The target is the Cystatin domain-containing protein from Acrobeloides nanus, and the binder is a nanobody; residues are numbered sequentially along each chain shown.

Target sequence: MNKRLYALFLFSVFCWYNIFVSGQCSLPGGICNQDPNSTEFQNVLKLALDEFNTKEQKNCDCLYETISVSNVSSQVVAGLLWRFEAVVAPNCDKGVQPQAYNFTVWIKVNGEAPEITWTPA

Starting binder sequence: QVQLVESGGGSVQAGGSLRLSCAASGVTSGIRHMGWFRQAPGKQREFVAAIKVSNGRTYYADSVKGRFTITRDNAKNTMYLQMDSLKPEDTAVYYCNAYRVDYLGNNYTYWGQGTQVTVSS

Computed backbone of the complex, before any changes:
Amino acid sequence: MNKRLYALFLFSVFCWYNIFVSGQCSLPGGICNQDPNSTEFQNVLKLALDEFNTKEQKNCDCLYETISVSNVSSQVVAGLLWRFEAVVAPNCDKGVQPQAYNFTVWIKVNGEAPEITWTPA
Amino acid sequence: QVQLVESGGGSVQAGGSLRLSCAASGVTSGIRHMGWFRQAPGKQREFVAAIKVSNGRTYYADSVKGRFTITRDNAKNTMYLQMDSLKPEDTAVYYCNAYRVDYLGNNYTYWGQGTQVTVSS
């Protein structure tokens, strides 16, 4: 079996399917806007905030809390790659300055721990 | 189900002032933060200001600190954004936002439809 022909066939089927159903997120590698209120994203947000606090705040009495979440999307890439913006601030009175971060959470298919990163927005 | 309705947008000369309002209705128990975001053409929605419902603590983006003031009227379930010393770069659609956590710990994000603010030089 020719692997190049098989790959081209699968790509054609996905492209046709997206045209018919009018959705970007059906394409392999396509980016889909996602509902921040979905159960799936609740888990992603928890993972991201837990990792953020582990790396950025060592005082359990002053953990960062989420002020708001926006611009949630996902992308199928050997798992799911989630992107979102969250505004966070410490849950204590330490000269509170909210900061927006762009989070990336990669949930892999192979069972490895998620890869979680963030950059200032 | 939370419904948010913004009002008070409009056009103003640079250096002028506007006051935005956001009325919240529906299932308002568990709202932890209310706030304002804005979106200029071609840009992602960005954080402007928020107020913590339980204690009235306020949060501001650096770009608006000292010029904008967020307040909340508990009796009317209404939040306000007083915008002073407006600049052309404040031109955007302004969105009311609410972040709610229910008794089971589920997170919910709600948005209004937006109100246009235009600042001419």
């Amino acid at each position: 079996m020719n692997k190049r022909l098989y790959a081209l066939f699968l790509f054609s089927v996905f492209c046709w399917y997206n045209i018919f159903v009018s959705g970007q997120c059906s394409l392999p590698g396509g980016i889909c806007n996602q509902d921040p209120n979905s159960t799936e994203f609740q888990n992603v947000l928890k993972l991201a905030l837990d990792e953020f606090n582990t790396k950025e705040q060592k005082n359990c009495d002053c953990l960062y809390e989420t002020i708001s979440v926006s611009n949630v999307s996902s992308q199928v890439v050997a798992g799911l790659l989630w992107r979102f913006e969250a505004v966070v601030a410490p849950n204590c009175d330490k000269g509170v300055q909210p900061q927006a971060y762009n989070f990336t959470v990669w949930i892999k298919v192979n069972g490895e721990a998620p890869e979680i990163t963030w950059t200032p927005a | 189900q939370v419904q948010l309705v913004e009002s008070g947008g409009g056009s103003v000369q640079a250096g002028g002032s506007l006051r935005l309002s956001c009325a919240a209705s529906g299932v308002t128990s568990g709202i932890r933060h209310m706030g304002w975001f804005r979106q200029a053409p071609g840009k992602q929605r960005e954080f402007v200001a928020a107020i913590k419902v339980s204690n009235g603590r306020t949060y501001y983006a650096d770009s608006v600190k000292g010029r904008f003031t967020i307040t909340r009227d508990n009796a009317k379930n209404t939040m306000y954004l007083q915008m002073d010393s407006l600049k052309p770069e404040d031109t955007a659609v302004y969105y009311c936002n609410a972040y709610r956590v229910d008794y089971l710990g589920n997170n919910y994000t709600y948005w209004g439809q937006g109100t246009q603010v235009t600042v001419s030089s």

Every structure here is a computed model, and every gain or loss in binding is a computational estimate, with nothing tested at the bench.

The first candidate carries L104G, in the third binding loop (CDR3) of the nanobody. Leu104 has no lasting contact with the target in the starting design, which serves as the first incumbent. The candidate is predicted to bind about as well as the incumbent, so the substitution is not carried forward. Gly104 also makes no lasting contact. The modelled salt bridge between the binder's Arg57 and the target's Asp93 disappears, yet the ranking hardly moves. The simplest inference is that a side chain pointing at nothing on the target has little to lose when it is trimmed away.

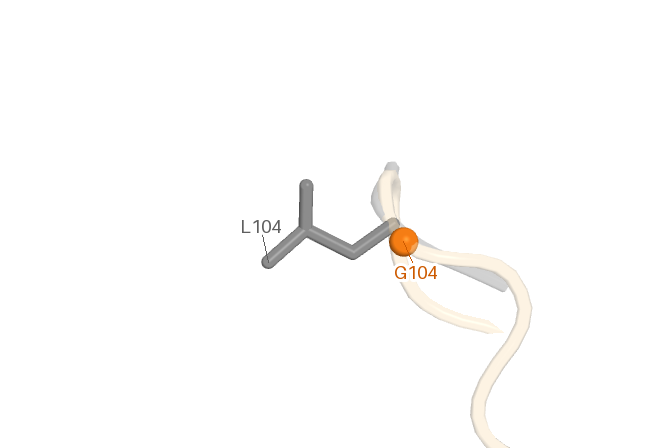
Close-up of L104G, with the old side chain in gray and the new one in orange; no target residue is close enough to be drawn. Here and below, any dashes link polar atoms that lie close in one sampled model; some don't hold up in repeat predictions, and the text doesn't count them.

N107F also falls in CDR3. In the incumbent, Asn107 hydrogen-bonds to the target's Gln42 twice over, through its backbone and through its side chain. The substitution is expected to reduce affinity, and the starting design stays the incumbent. The model finds no reliable placement for this candidate, so no new contacts can be read from it. A plausible reason is size: Phe puts a bulky aromatic ring where a compact polar side chain sat.

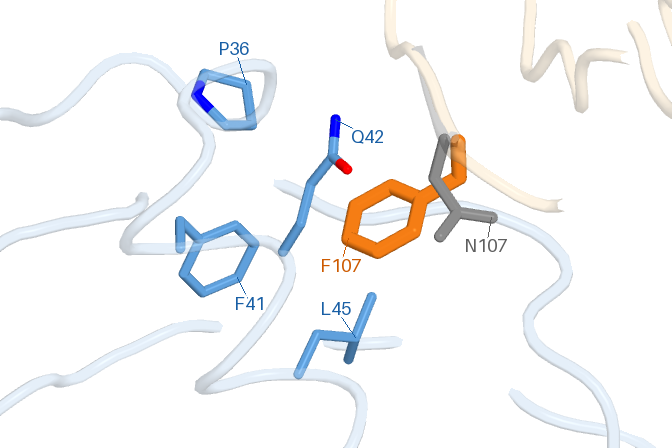
Close-up of N107F, with the target's Pro36, Phe41, Gln42 and Leu45.

K52L changes a residue of the second binding loop (CDR2). Lys52 forms a salt bridge with the target's Glu65 and a hydrogen bond with its Asn91. The modelled interface deteriorates sharply, and the incumbent is unchanged. Here too the predicted placement is unreliable, which leaves the contacts of Leu52 unknown. Charge offers the likely explanation: Leu can neither pair with an acidic Glu nor hydrogen-bond through its side chain.

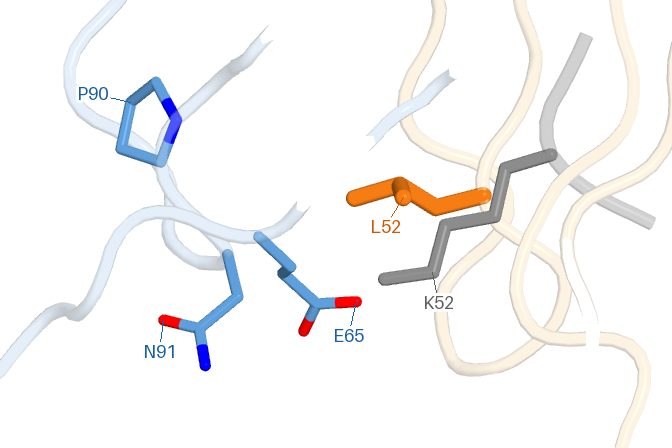
Close-up of K52L, with the target's Glu65, Pro90 and Asn91.

In T109I, the altered residue is again in CDR3. Thr109 rests against the target's Pro36, while its backbone hydrogen-bonds to Asn37. This candidate ranks lower than the incumbent and is set aside. Its binding pose is too uncertain to show what Ile109 touches. Since Ile is larger than Thr and lacks its hydroxyl group, the small space beside Pro36 may not suit it.

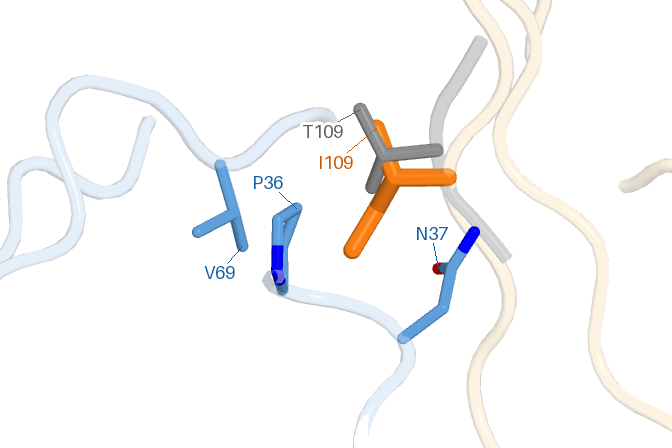
Close-up of T109I, with the target's Pro36, Asn37 and Val69.

R32Y moves to the first binding loop (CDR1). Arg32 has no lasting contact with the target in the incumbent. Even so, the candidate is expected to be a much weaker binder, and Arg32 is retained. The model does not commit to a dependable pose for Tyr32, so the cause cannot be seen directly. One possibility is the loss of a positive charge from a binding surface that faces the target's acidic Glu65.

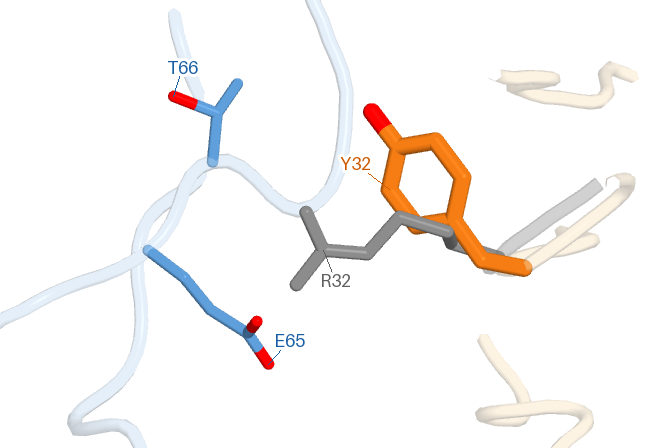
Close-up of R32Y, the variant laid onto the earlier design's pose, with the target's Glu65 and Thr66.

Y108G removes a large aromatic side chain from CDR3. Tyr108 packs against the target's Asn37. The substitution is computed to be strongly unfavorable, and the incumbent stands. No trustworthy arrangement of the complex emerges with Gly108. Gly has no side chain with which to cover Asn37, and it probably also makes the loop more flexible.

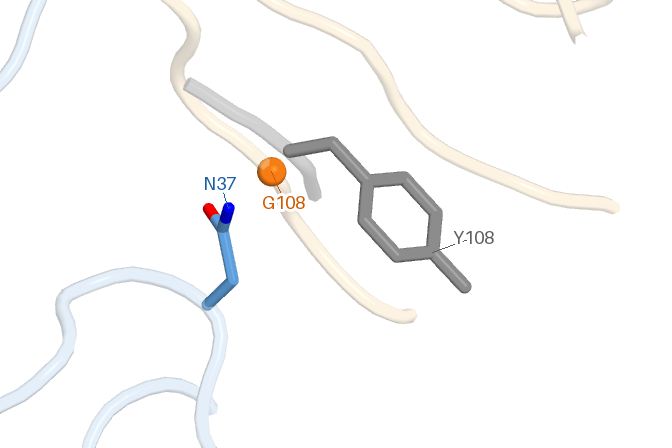
Close-up of Y108G, with the target's Asn37.

G105D introduces an acidic side chain into CDR3, at a position where Gly105 has no lasting contact with the target. The candidate ranks higher than the starting design and becomes the new incumbent, so Asp105 is carried forward. Asp105 itself only grazes the target's Lys46. The larger changes are elsewhere: the binder's Arg32 now packs against Glu65 and its side chain hydrogen-bonds to the backbone of Thr66, while Phe37 gains contact with Val87. In exchange, the Asn107 hydrogen bond to Gln42 made by the side chain is lost, as is the packing of Trp111 on Ser70. The improvement may therefore be largely indirect, through a shift in how the nanobody settles, though the contacts alone do not prove it.

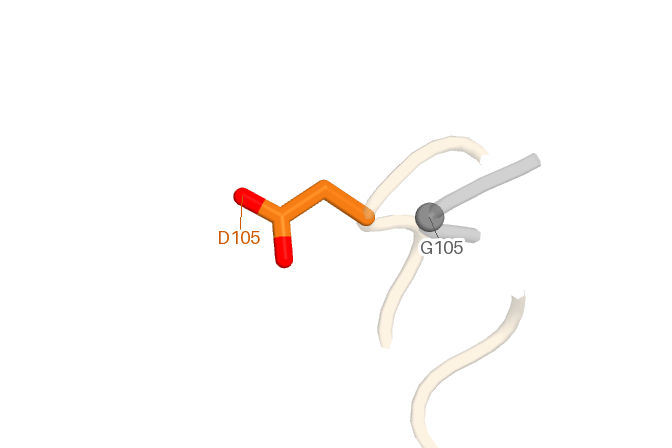
Close-up of G105D; no target residue is close enough to be drawn.

R32Q returns to CDR1, now with Asp105 in place. In this incumbent, Arg32 packs against Glu65, forms a salt bridge with it, and hydrogen-bonds to the backbone of Thr66. The substitution is expected to reduce affinity, and the incumbent keeps Arg32. Gln32 makes no lasting contact. Asn107 recovers its side-chain hydrogen bond to Gln42, but Tyr99 no longer packs on Ser68. Gln is polar yet uncharged, so it cannot replace the attraction between Arg and Glu65.

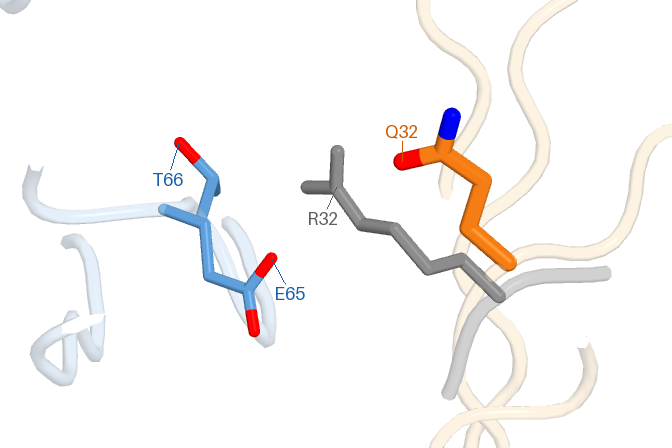
Close-up of R32Q, with the target's Glu65 and Thr66.

S54K places a long, positively charged side chain in CDR2. Ser54 has no lasting contact with the target. The candidate is predicted to be a weaker binder, and Ser54 stays. Lys54 finds no lasting partner either, and no other contact is seen to change, so the model gives no visible cause for the decline. At the least, a positive charge brings no predicted benefit here without an acidic partner in reach.

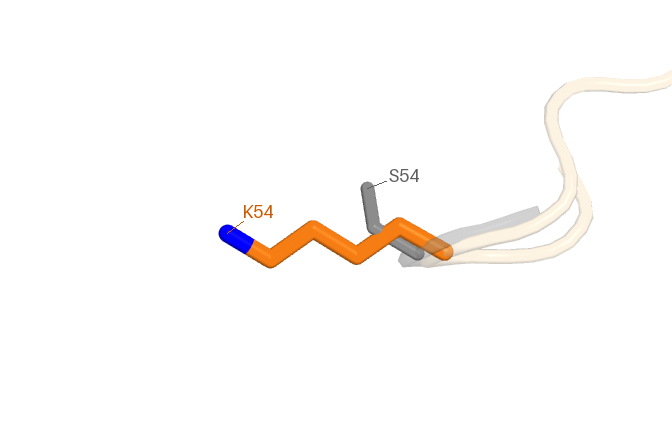
Close-up of S54K; no target residue is close enough to be drawn.

Y108L revisits the CDR3 position where Tyr108 packs against Asn37, this time offering a smaller, nonaromatic side chain. The modelled interface deteriorates markedly, and the incumbent keeps Tyr108. Leu108 still packs against Asn37, so the local contact survives. What vanishes is the whole set of Arg32 contacts, with both Glu65 and the Thr66 backbone. The loss at Arg32 is the likeliest source of the decline, although why a change at position 108 should disturb it is not evident.

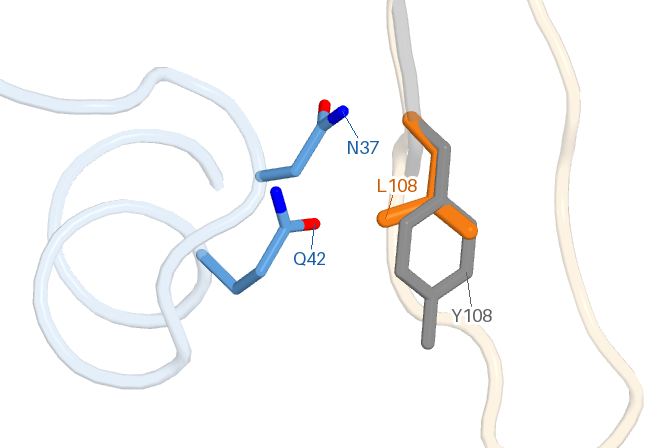
Close-up of Y108L, with the target's Asn37 and Gln42.

R32E reverses the charge at position 32 in CDR1, where Arg32 holds its salt bridge and packing with Glu65 and its hydrogen bond to the Thr66 backbone. The candidate is expected to be a far weaker binder, and the incumbent is unchanged. Glu32 makes no lasting contact, and Tyr99 loses its packing on Val69. The inference is straightforward: two negative charges, Glu32 on the binder and Glu65 on the target, repel each other.

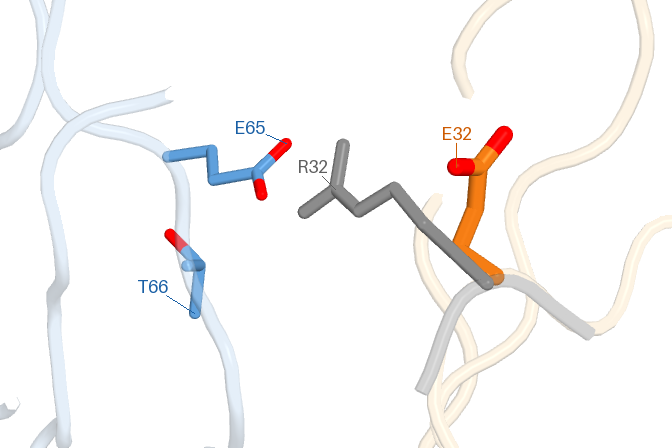
Close-up of R32E, with the target's Glu65 and Thr66.

N107E alters the CDR3 residue whose backbone hydrogen-bonds to Gln42 and whose side chain packs on Leu45. The substitution is computed to be favorable, and Glu107 joins Asp105 in the new incumbent. The listed contacts are the same as before: the backbone hydrogen bond to Gln42 and the packing on Leu45 both remain. They therefore do not explain the gain. Glu is slightly longer than Asn and adds a negative charge, but which of these matters is unresolved.

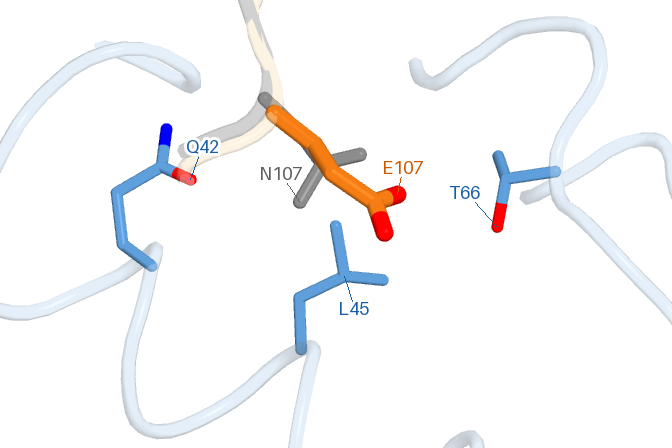
Close-up of N107E, with the target's Gln42, Leu45 and Thr66.

T109Q tests a longer polar side chain at the CDR3 position where Thr109 packs on Pro36 and its backbone hydrogen-bonds to Asn37. This candidate ranks below the incumbent, so Thr109 remains. Gln109 keeps the backbone hydrogen bond, packs on Ser68 and Val69, and adds a side-chain hydrogen bond to the backbone of Val69. Against that, the packing on Pro36 is gone, and so are the contacts of Phe37 with Val87 and of Tyr99 with Val69. The longer side chain seems to win its new contacts at the expense of neighbors that were already well placed.

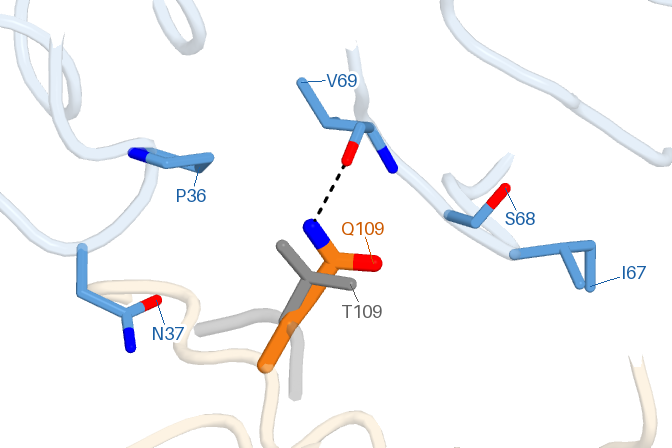
Close-up of T109Q, with the target's Pro36, Asn37, Ile67, Ser68 and Val69.

Y108L is tried again, now alongside Asp105 and Glu107. Tyr108 still packs on Asn37 in this incumbent. This time the substitution is expected to enhance affinity, and Leu108 is carried forward. Leu108 packs on Asn37 as Tyr108 did; Lys65 gains a hydrogen bond to Gln97, and Phe37 loses its contact with Val87. The same substitution fell well short when position 107 was Asn, and that residue is the only difference between the two backgrounds. The effect of Leu108 thus appears to depend on Glu107, though the contacts do not show how.

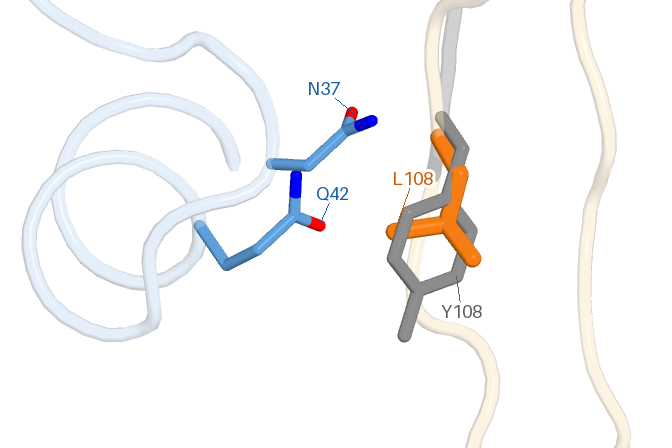
Close-up of Y108L, with the target's Asn37 and Gln42.

Y110L replaces another CDR3 tyrosine, one that only skims the target's Asn37. The candidate ranks far lower, and the incumbent keeps Tyr110. Leu110 makes no lasting contact. Lys52 gains a hydrogen bond to Asn91, but Arg32 loses its packing on Glu65 and Arg57 its salt bridge with Asp93. Because Tyr110 touches so little itself, its ring probably matters more for supporting the binding surface than for direct contact.

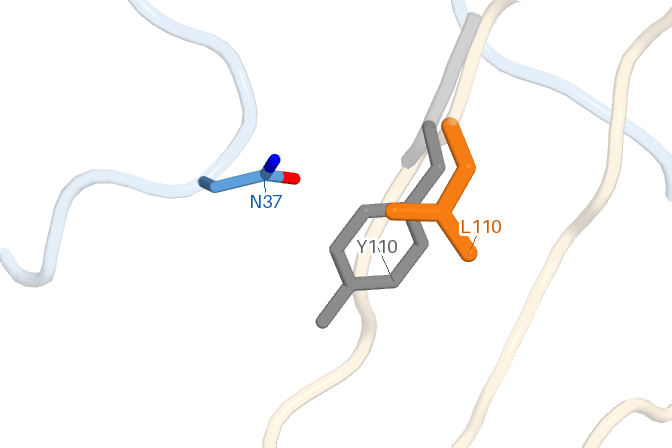
Close-up of Y110L, with the target's Asn37.

The overall best design is the incumbent carrying G105D + N107E + Y108L, which is predicted to bind far more strongly than the starting design.

Final binder sequence: QVQLVESGGGSVQAGGSLRLSCAASGVTSGIRHMGWFRQAPGKQREFVAAIKVSNGRTYYADSVKGRFTITRDNAKNTMYLQMDSLKPEDTAVYYCNAYRVDYLDNELTYWGQGTQVTVSS

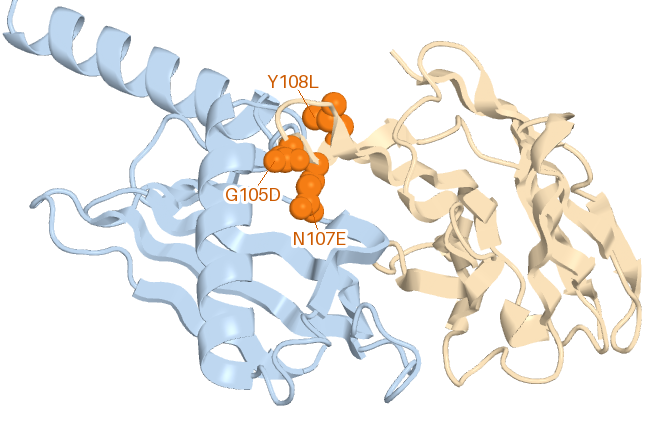
The whole final complex, with the target in pale blue, the binder in pale orange, and the side chains that differ from the start shown as orange spheres.

The predictions favor a binder that meets this target's acidic residues with positive charge. Position 32 calls for Arg, facing Glu65 and Thr66; Tyr, Gln and Glu all rank lower there. Lys52 pairs with Glu65, and a nonpolar Leu is a poor substitute. Arg57 pairs with Asp93 in the final model, but it was never varied. Positive charge is not useful everywhere, as Lys at position 54 shows.

In CDR3, position 109 favors a small Thr beside Pro36 and Asn37 over the larger Ile or Gln. Position 107 accepts Glu but not a bulky Phe, and position 105 favors Asp over Gly, for reasons that remain partly open. Position 108 needs a side chain that covers Asn37: Gly is strongly disfavored, while Leu is favored only once Glu107 is present. Tyr110 is best left alone despite its slight contact. Around these, Phe47 and Tyr59 pack on Pro98, and Tyr99 lies along the strand from Thr66 to Val69; none of the three was varied, so their importance is inferred from contacts alone.